# Side-chain recognition between a minibinder and a nitroreductase domain-containing protein

The target was a bacterial nitroreductase domain-containing protein.

Target sequence: MDLLKAIVERRSVRSFRADFVPEDMLRRLVEAGIWAPSGGNAQTWRFIIITDGGSIRRLKMLSPGLLGNPPAVIVICQDVAKAERKGAKLGKEVLSLMDSAMAAQNIMLAAYAEGLGTCIVRSFHPGGVQKLLRLPEYIEPQILISVGVPVSMPKPPKRNFDIVSFQEYRSND

Starting binder sequence: MTPEEKALKGAKILYKSMKNVNGDILPNSFDEIPEDFQQLIVNGVLTDEFNDEFFDEYDKKVEELAKKLQ

Modelled complex:
Amino acid sequence: MDLLKAIVERRSVRSFRADFVPEDMLRRLVEAGIWAPSGGNAQTWRFIIITDGGSIRRLKMLSPGLLGNPPAVIVICQDVAKAERKGAKLGKEVLSLMDSAMAAQNIMLAAYAEGLGTCIVRSFHPGGVQKLLRLPEYIEPQILISVGVPVSMPKPPKRNFDIVSFQEYRSND
Amino acid sequence: MTPEEKALKGAKILYKSMKNVNGDILPNSFDEIPEDFQQLIVNGVLTDEFNDEFFDEYDKKVEELAKKLQ
């Protein structure tokens, strides 16, 4: 798969076929996330792969943004205690979130290259997900990613390319 | 805003997600479900105790409501 083609063509998929996604495929997707950069190479992210239908049902109940019936969900968490030790308040509150987002994008691109659809989800009840997944207090969920074979690919969204400045910011109003 | 007021707002948001999971079984509005069911969801948000006991009780409430709506 051409990398630039995947970047342009990847979509947020919210309707999935019931088709099973093999565990070894899901682990390779997570591996793509592990290869994302992190602030100071801190790597304070933690990944959870969920394929149990009952668990996904409960996740959906706690997550307004987790739509459709994905056969798999990848949860990106942060060890916020370690993030704080490695990068103080900046590491915990800013860098760890940026790192999780970069890992998520790698996962979504890798999934697209394998013919899978994904949707990044940030609208969920954090305390509820933490309790549901039996996470220690210092492990905080930050991102969910639904994964599955898409029913169909959404149409390309409109993109605004008139947002680039050279050397200094210039308004295009 | 009090913790209880925040929990009520959170419960209404989660109810939309719960409605999506349970399809046509649940009413469209949080205010339309029985008060004890409303309180179950509010208490979940207030305490973060979304454990097996919560989901077992939730499923009982959904089943009871589904029988009334048939």

All structures and binding outcomes described here are computed predictions, and none was measured in an assay.

## Trial 1: S17Q and F50S

The S17Q/F50S variant was predicted to bind far more weakly than the starting design, which served as the first baseline. S17, in the binder's first helix, had rested against target M61, while F50, in a binder loop, had lain against target L62, H125 and G128. The variant could not be placed on the target with confidence.

Serine cannot cover the surface that a phenyl ring covers, and glutamine needs more room than serine. A cavity at position 50 or crowding at position 17 could therefore have been responsible. Neither substitution was kept.

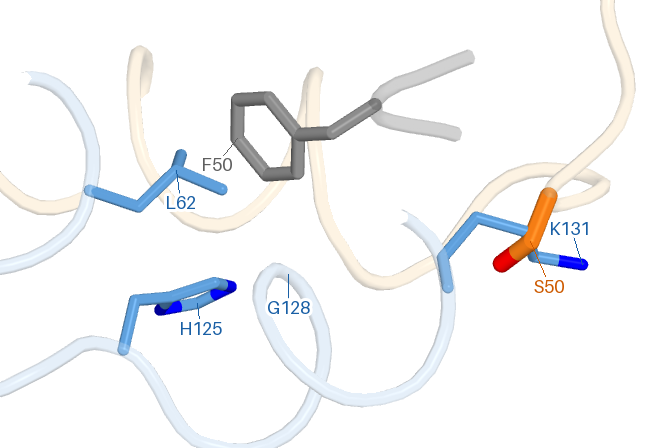
F50S near target L62, H125, G128 and K131, with the variant laid onto the earlier design's pose; in the close-ups, the old side chain is gray, the new one orange and the target's residues blue. Here and below, any dashes link polar atoms that lie close in one sampled model; the text follows the consensus of the predictions, so the two can differ.

## Trial 2: F50L and D52W

Computed against the baseline, F50L with D52W was strongly negative for binding. No reliable pose emerged, and the pair was dropped. Leucine preserved the hydrophobic character of position 50 but lacked the flat aromatic face that had met target L62, H125 and G128. D52, in the binder's third helix, had formed a salt bridge with target R58, which a bulky, neutral tryptophan could not reproduce. Either loss might have unsettled the complex.

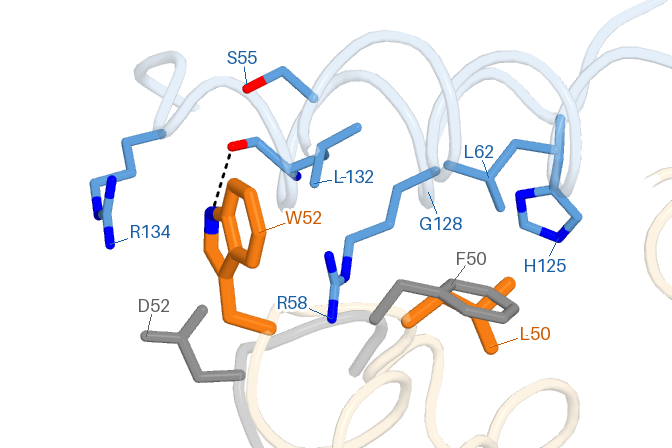
F50L and D52W, shown with target S55, R58, L62, H125, G128, L132 and R134.

## Trial 3: L14Q, V21N and N22I

The likely reading of L14Q, V21N and N22I together was a large loss in affinity. All three lay in the binder's first helix. L14 had nestled against target L62, P64 and H125, V21 had met K60 and M61, and N22 had only grazed R57.

The variant had no well-defined binding position and was discarded. Amide side chains at 14 and 21 would have to shed water to occupy these largely nonpolar contacts, a plausible cost, although the separate effects of the substitutions were unknown.

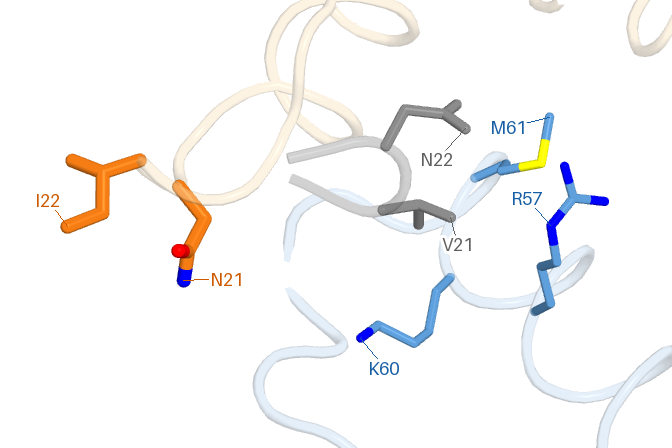
V21N and N22I beside target R57, K60 and M61, with the variant laid onto the earlier design's pose.

## Trial 4: L14F and V21L

The L14F/V21L variant showed much poorer predicted binding, and the baseline stood. Both positions remained hydrophobic, yet the model no longer settled on a convincing complex. Phenylalanine added a rigid ring where the binder's leucine had fitted against target L62, P64 and H125, and leucine reached farther than valine toward target K60 and M61. Taken with the previous trial, this suggested that shape mattered as well as hydrophobicity at one or both positions.

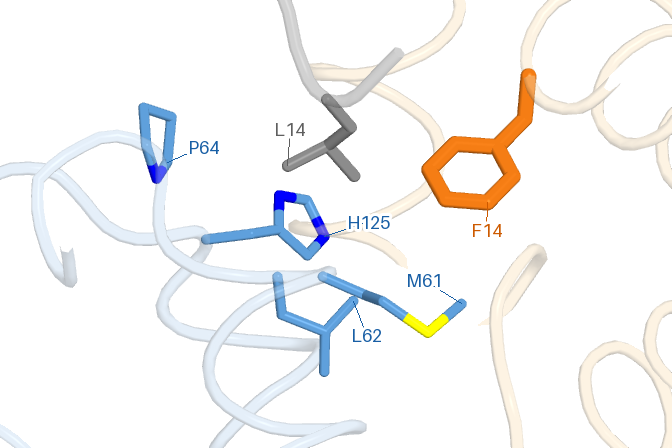
L14F among target M61, L62, P64 and H125, with the variant laid onto the earlier design's pose.

## Trial 5: N22F, E49D and Y58F

The variant carrying N22F, E49D and Y58F was expected to bind more strongly than the baseline. In the binder's first helix, the marginal contact of N22 with target R57 gave way to packing of F22 against target M61. In the loop, the shorter D49 preserved the salt bridge that E49 had made with target K131. In the third helix, F58 stayed against target M61 without the tyrosine hydroxyl.

Methionine's flexible, polarizable side chain pairs well with aromatic rings, so fuller enclosure of M61 was a reasonable explanation. The pose also shifted, however, and no single substitution could be credited. All three entered the baseline.

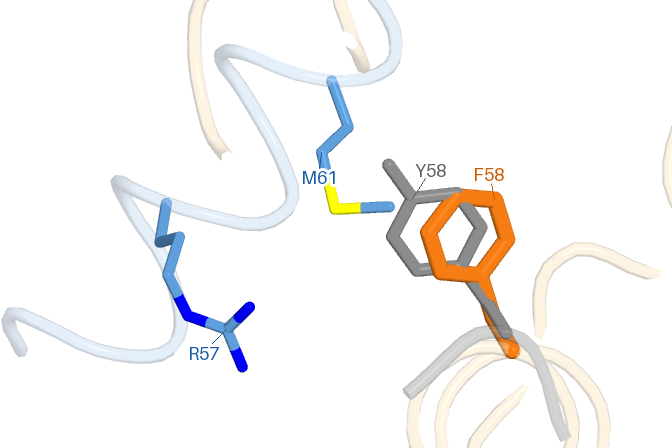
Y58F, shown with target R57 and M61.

## Trial 6: F55W

Set against the new baseline, the computed effect of F55W was sharply unfavorable. F55, in the binder's third helix, had been seated against target R58, M61, L62 and L132. Tryptophan kept the contacts with R58, M61 and L62 but lost L132, and the nearby salt bridge from binder D52 to target R58 disappeared.

The larger indole apparently could not fit the same space without disturbing its neighbors. Because this substitution stood alone, it gave direct support to phenylalanine, which was retained.

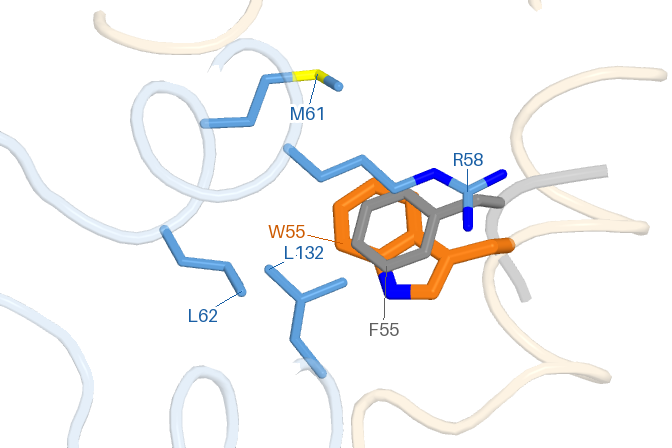
F55W against target R58, M61, L62 and L132.

## Trial 7: N20R and D49N

N20R with D49N amounted to a probable gain in affinity. N20, in the binder's first helix, had made no consistent contact with the target. Arginine reached a target loop, where it hydrogen-bonded to the backbone of P64 and lay against L67. Meanwhile, the neutral N49 gave up the salt bridge to target K131 and merely brushed that residue, and binder F22 gained contact with target R57.

Arginine can donate hydrogen bonds to a backbone carbonyl while its long stem covers nonpolar surface, which may explain the gain, though it was not tested alone. The salt bridge at position 49 was evidently dispensable in this setting. Both substitutions were carried forward.

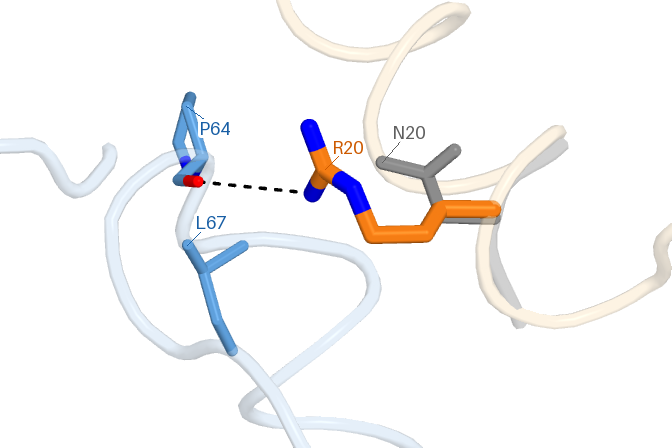
N20R beside target P64 and L67.

## Trial 8: S17D, R20F and D48N

The S17D/R20F/D48N variant displayed far weaker modelled binding, with no dependable pose, and was set aside. Aspartate introduced a charge where binder S17 had adjoined the nonpolar target M61. Phenylalanine could not supply the hydrogen bond from R20 to the backbone of target P64. Asparagine neutralized the binder's loop residue D48, which had hydrogen-bonded to target H125 and rested on G127. Each change had a plausible cost, and the trial could not apportion them.

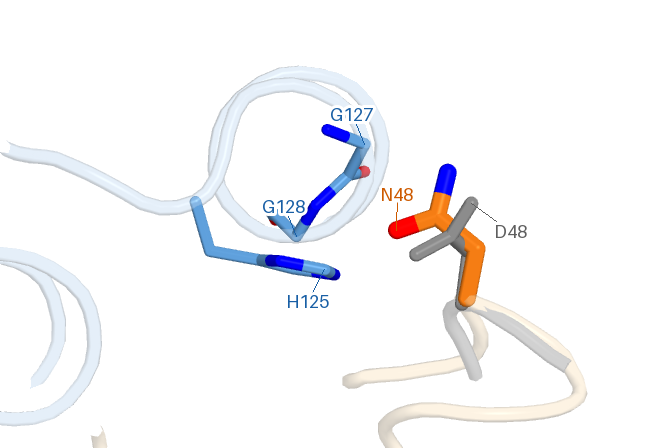
D48N near target H125, G127 and G128, with the variant laid onto the earlier design's pose.

## Trial 9: D52N

The D52N variant was predicted to bind more weakly than the baseline. By this stage, binder D52 formed salt bridges with both R58 and R134 of the target. Asparagine retained a hydrogen bond to R58 but no longer engaged R134.

The two side chains are nearly the same size, so the loss pointed to charge: a neutral amide is a poorer partner for neighboring arginines than a carboxylate. Aspartate stayed in place.

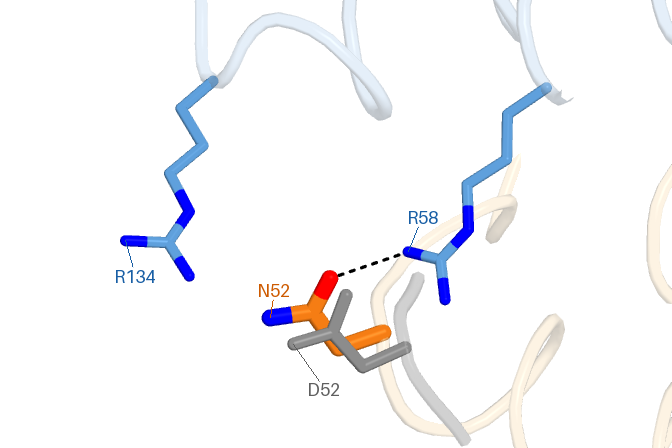
D52N, shown with target R58 and R134.

## Trial 10: I13E, F22Y and D48Q

For I13E, F22Y and D48Q, the calculation came out heavily against binding. Little changed in the contacts of the binder's first helix: E13, like I13, only skimmed target P64, and Y22 lay against target R57 and M61 as F22 had. In the loop, Q48 remained against target H125 and G127 but lacked the aspartate's hydrogen bond to H125.

That missing bond was the most visible suspect, although the added charge at 13 or the hydroxyl at 22 could also have contributed. The baseline was unchanged.

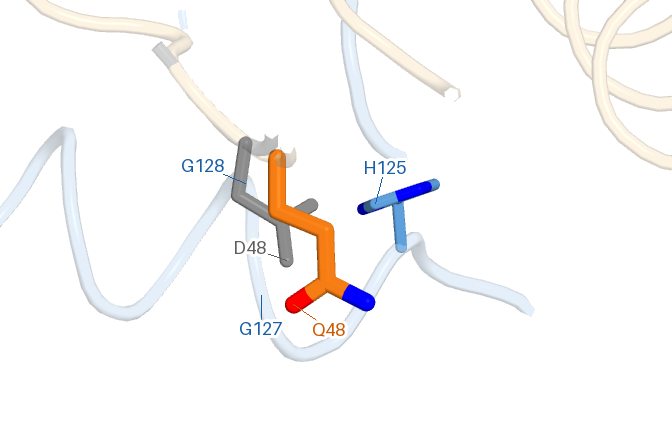
D48Q beside target H125, G127 and G128.

## Trial 11: V21G, F22L and F55L

The combination of V21G, F22L and F55L pointed to a steep fall in predicted affinity. Each substitution shrank a binder side chain that touched target M61. V21 had also met target R57 and K60, F22 had met R57, and F55 had met R58, L62 and L132.

The variant found no credible position on the target and was not adopted. Too little nonpolar surface may have remained around M61, and glycine may also have loosened the first helix.

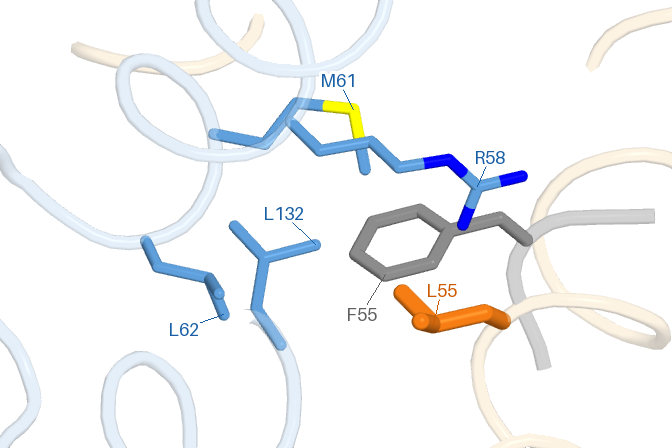
F55L, shown with target R58, M61, L62 and L132.

## Trial 12: V45H

The V45H variant showed much poorer computed binding. V45, in the binder's second helix, had made only glancing contact with target H125. Histidine both packed against H125 and hydrogen-bonded to it, but binder L14 lost its contact with target P64, and binder F22 lost its contact with target R57.

The larger side chain may have gained its local interactions by nudging the first helix out of position. A new hydrogen bond was thus no guarantee of a better interface, and valine was kept.

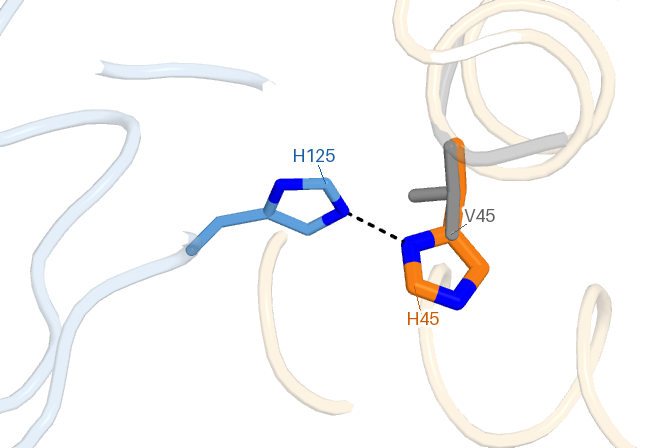
V45H next to target H125.

## Trial 13: F54W

The F54W variant was expected to bind more tightly than the baseline. F54, in the binder's third helix, had no persistent contact with the target, and tryptophan only just reached target M61. Elsewhere, binder F22 lost its contact with target R57.

These contacts did not explain the gain. The indole might have improved packing within the binder, but that remained conjecture. F54W joined the baseline.

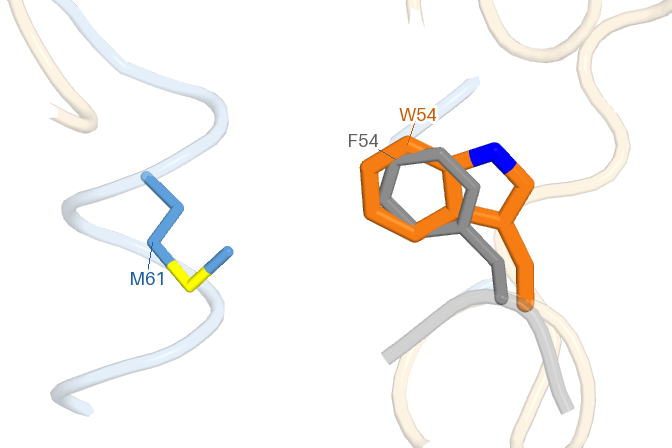
F54W near target M61.

## Trial 14: S17Q and V45Y

The computed outcome for S17Q with V45Y was strongly negative for binding, and the variant's placement on the target was uncertain. Both substitutions enlarged a small binder side chain, with S17 lying against target M61 and V45 at the fringe of target H125.

Crowding would be consistent with the earlier results for glutamine and aspartate at 17 and for histidine at 45, although position 17 was never changed alone. Neither substitution was carried forward.

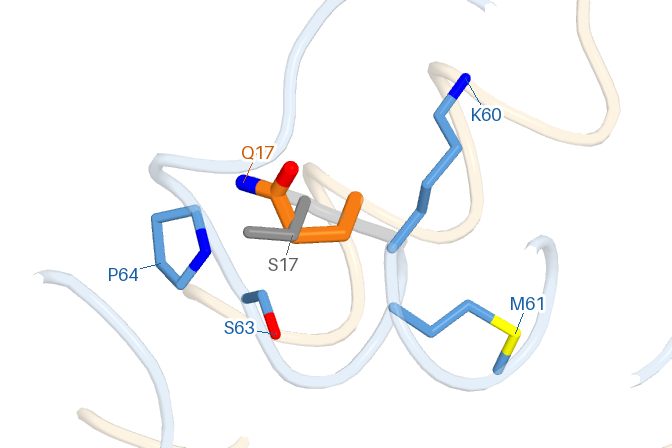
S17Q among target K60, M61, S63 and P64.

## Trial 15: R20G and V21G

R20G with V21G most likely meant a large loss in affinity. Neither glycine maintained contact with the target. The binder lost R20's hydrogen bond to the backbone of target P64 and its packing on L67, along with V21's contacts with target R57, K60 and M61. Binder F22 also came away from M61.

Adjacent glycines tend to destabilize a helix, which may have compounded the removal of the side chains. The pair was rejected.

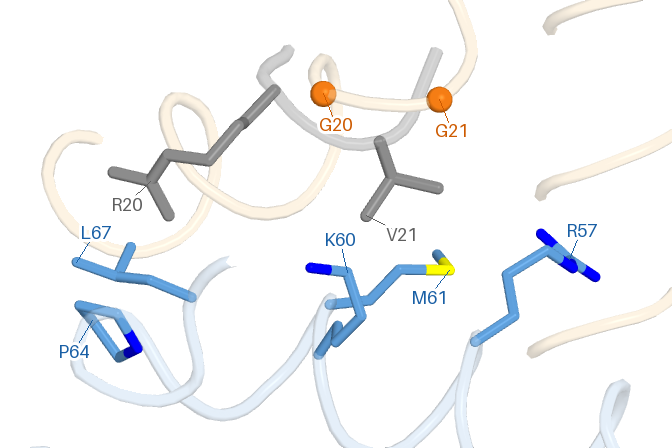
R20G and V21G, shown with target R57, K60, M61, P64 and L67.

## Trial 16: L14S, D48N and F50Y

The L14S/D48N/F50Y variant gave far poorer predicted binding, and the baseline remained. Binder S14 only grazed target M61 and H125, where leucine had fitted against L62, P64 and H125. N48 stayed on target G127 but lost the hydrogen bond to H125. Y50 kept target L62 and G128 but no longer lay against H125.

Every substitution weakened contact with H125, suggesting that the binder depended on enclosing this histidine, though the individual contributions were unresolved.

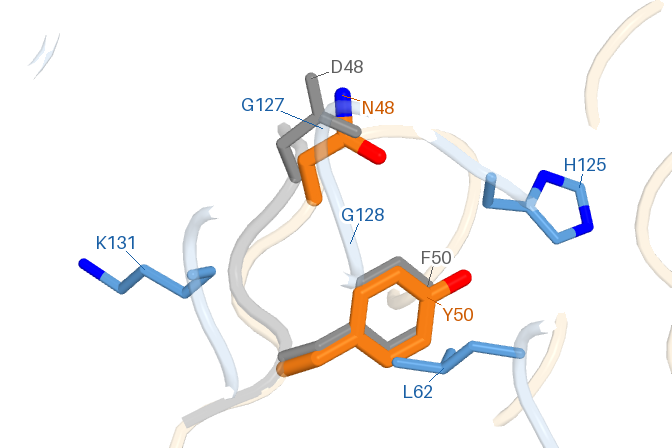
F50Y and D48N, shown with target L62, H125, G127, G128 and K131.

## The resulting design

The best design was the one reached in trial 13. It differed from the start by N20R, N22F, E49N (by way of aspartate), F54W and Y58F. Its predicted binding was far better than that of the starting design, and its interface was modelled with confidence.

Final binder sequence: MTPEEKALKGAKILYKSMKRVFGDILPNSFDEIPEDFQQLIVNGVLTDNFNDEWFDEFDKKVEELAKKLQ

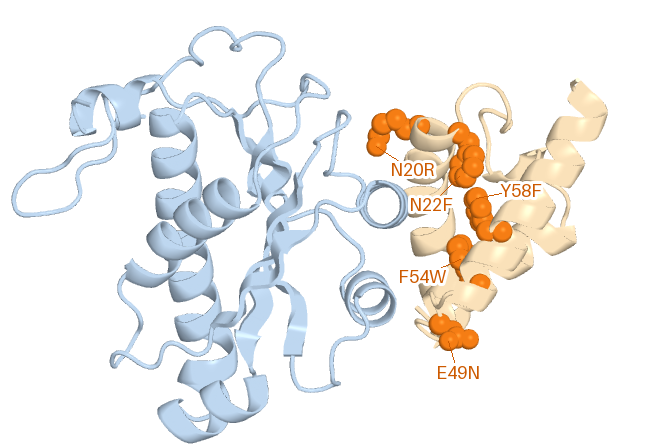
The whole final complex, with the target pale blue, the binder pale orange and the side chains that differ from the start as orange spheres.

## What the predictions favored

The predictions favored a close-fitting, largely nonpolar surround for target M61 and L62. Binder S17, M18, V21, F22, F55 and F58 gathered around M61, while L14, F50 and F55 covered L62. The preferred side chains were leucine at 14, a small serine at 17, valine at 21 and phenylalanine at 50 and 55, although among these only position 55 was tested alone. Tryptophan helped at 54, for reasons the contacts left unclear.

Around that core, the favored design placed aspartate at binder position 52 to pair with target R58 and R134, and aspartate at 48 to hydrogen-bond to target H125, which L14 and F50 also flanked. Arginine at 20 extended the interface to the backbone of target P64 and to L67. A salt bridge to target K131 appeared optional, and binder N51 rested against that lysine in the final model.

The clearest changes to avoid were tryptophan at 55, histidine at 45 and loss of the charge at 52. Combined substitutions also argued against glycine at 20 and 21, polar residues at 14, larger side chains at 17, and replacements for D48 or F50 that loosened their hold on target H125.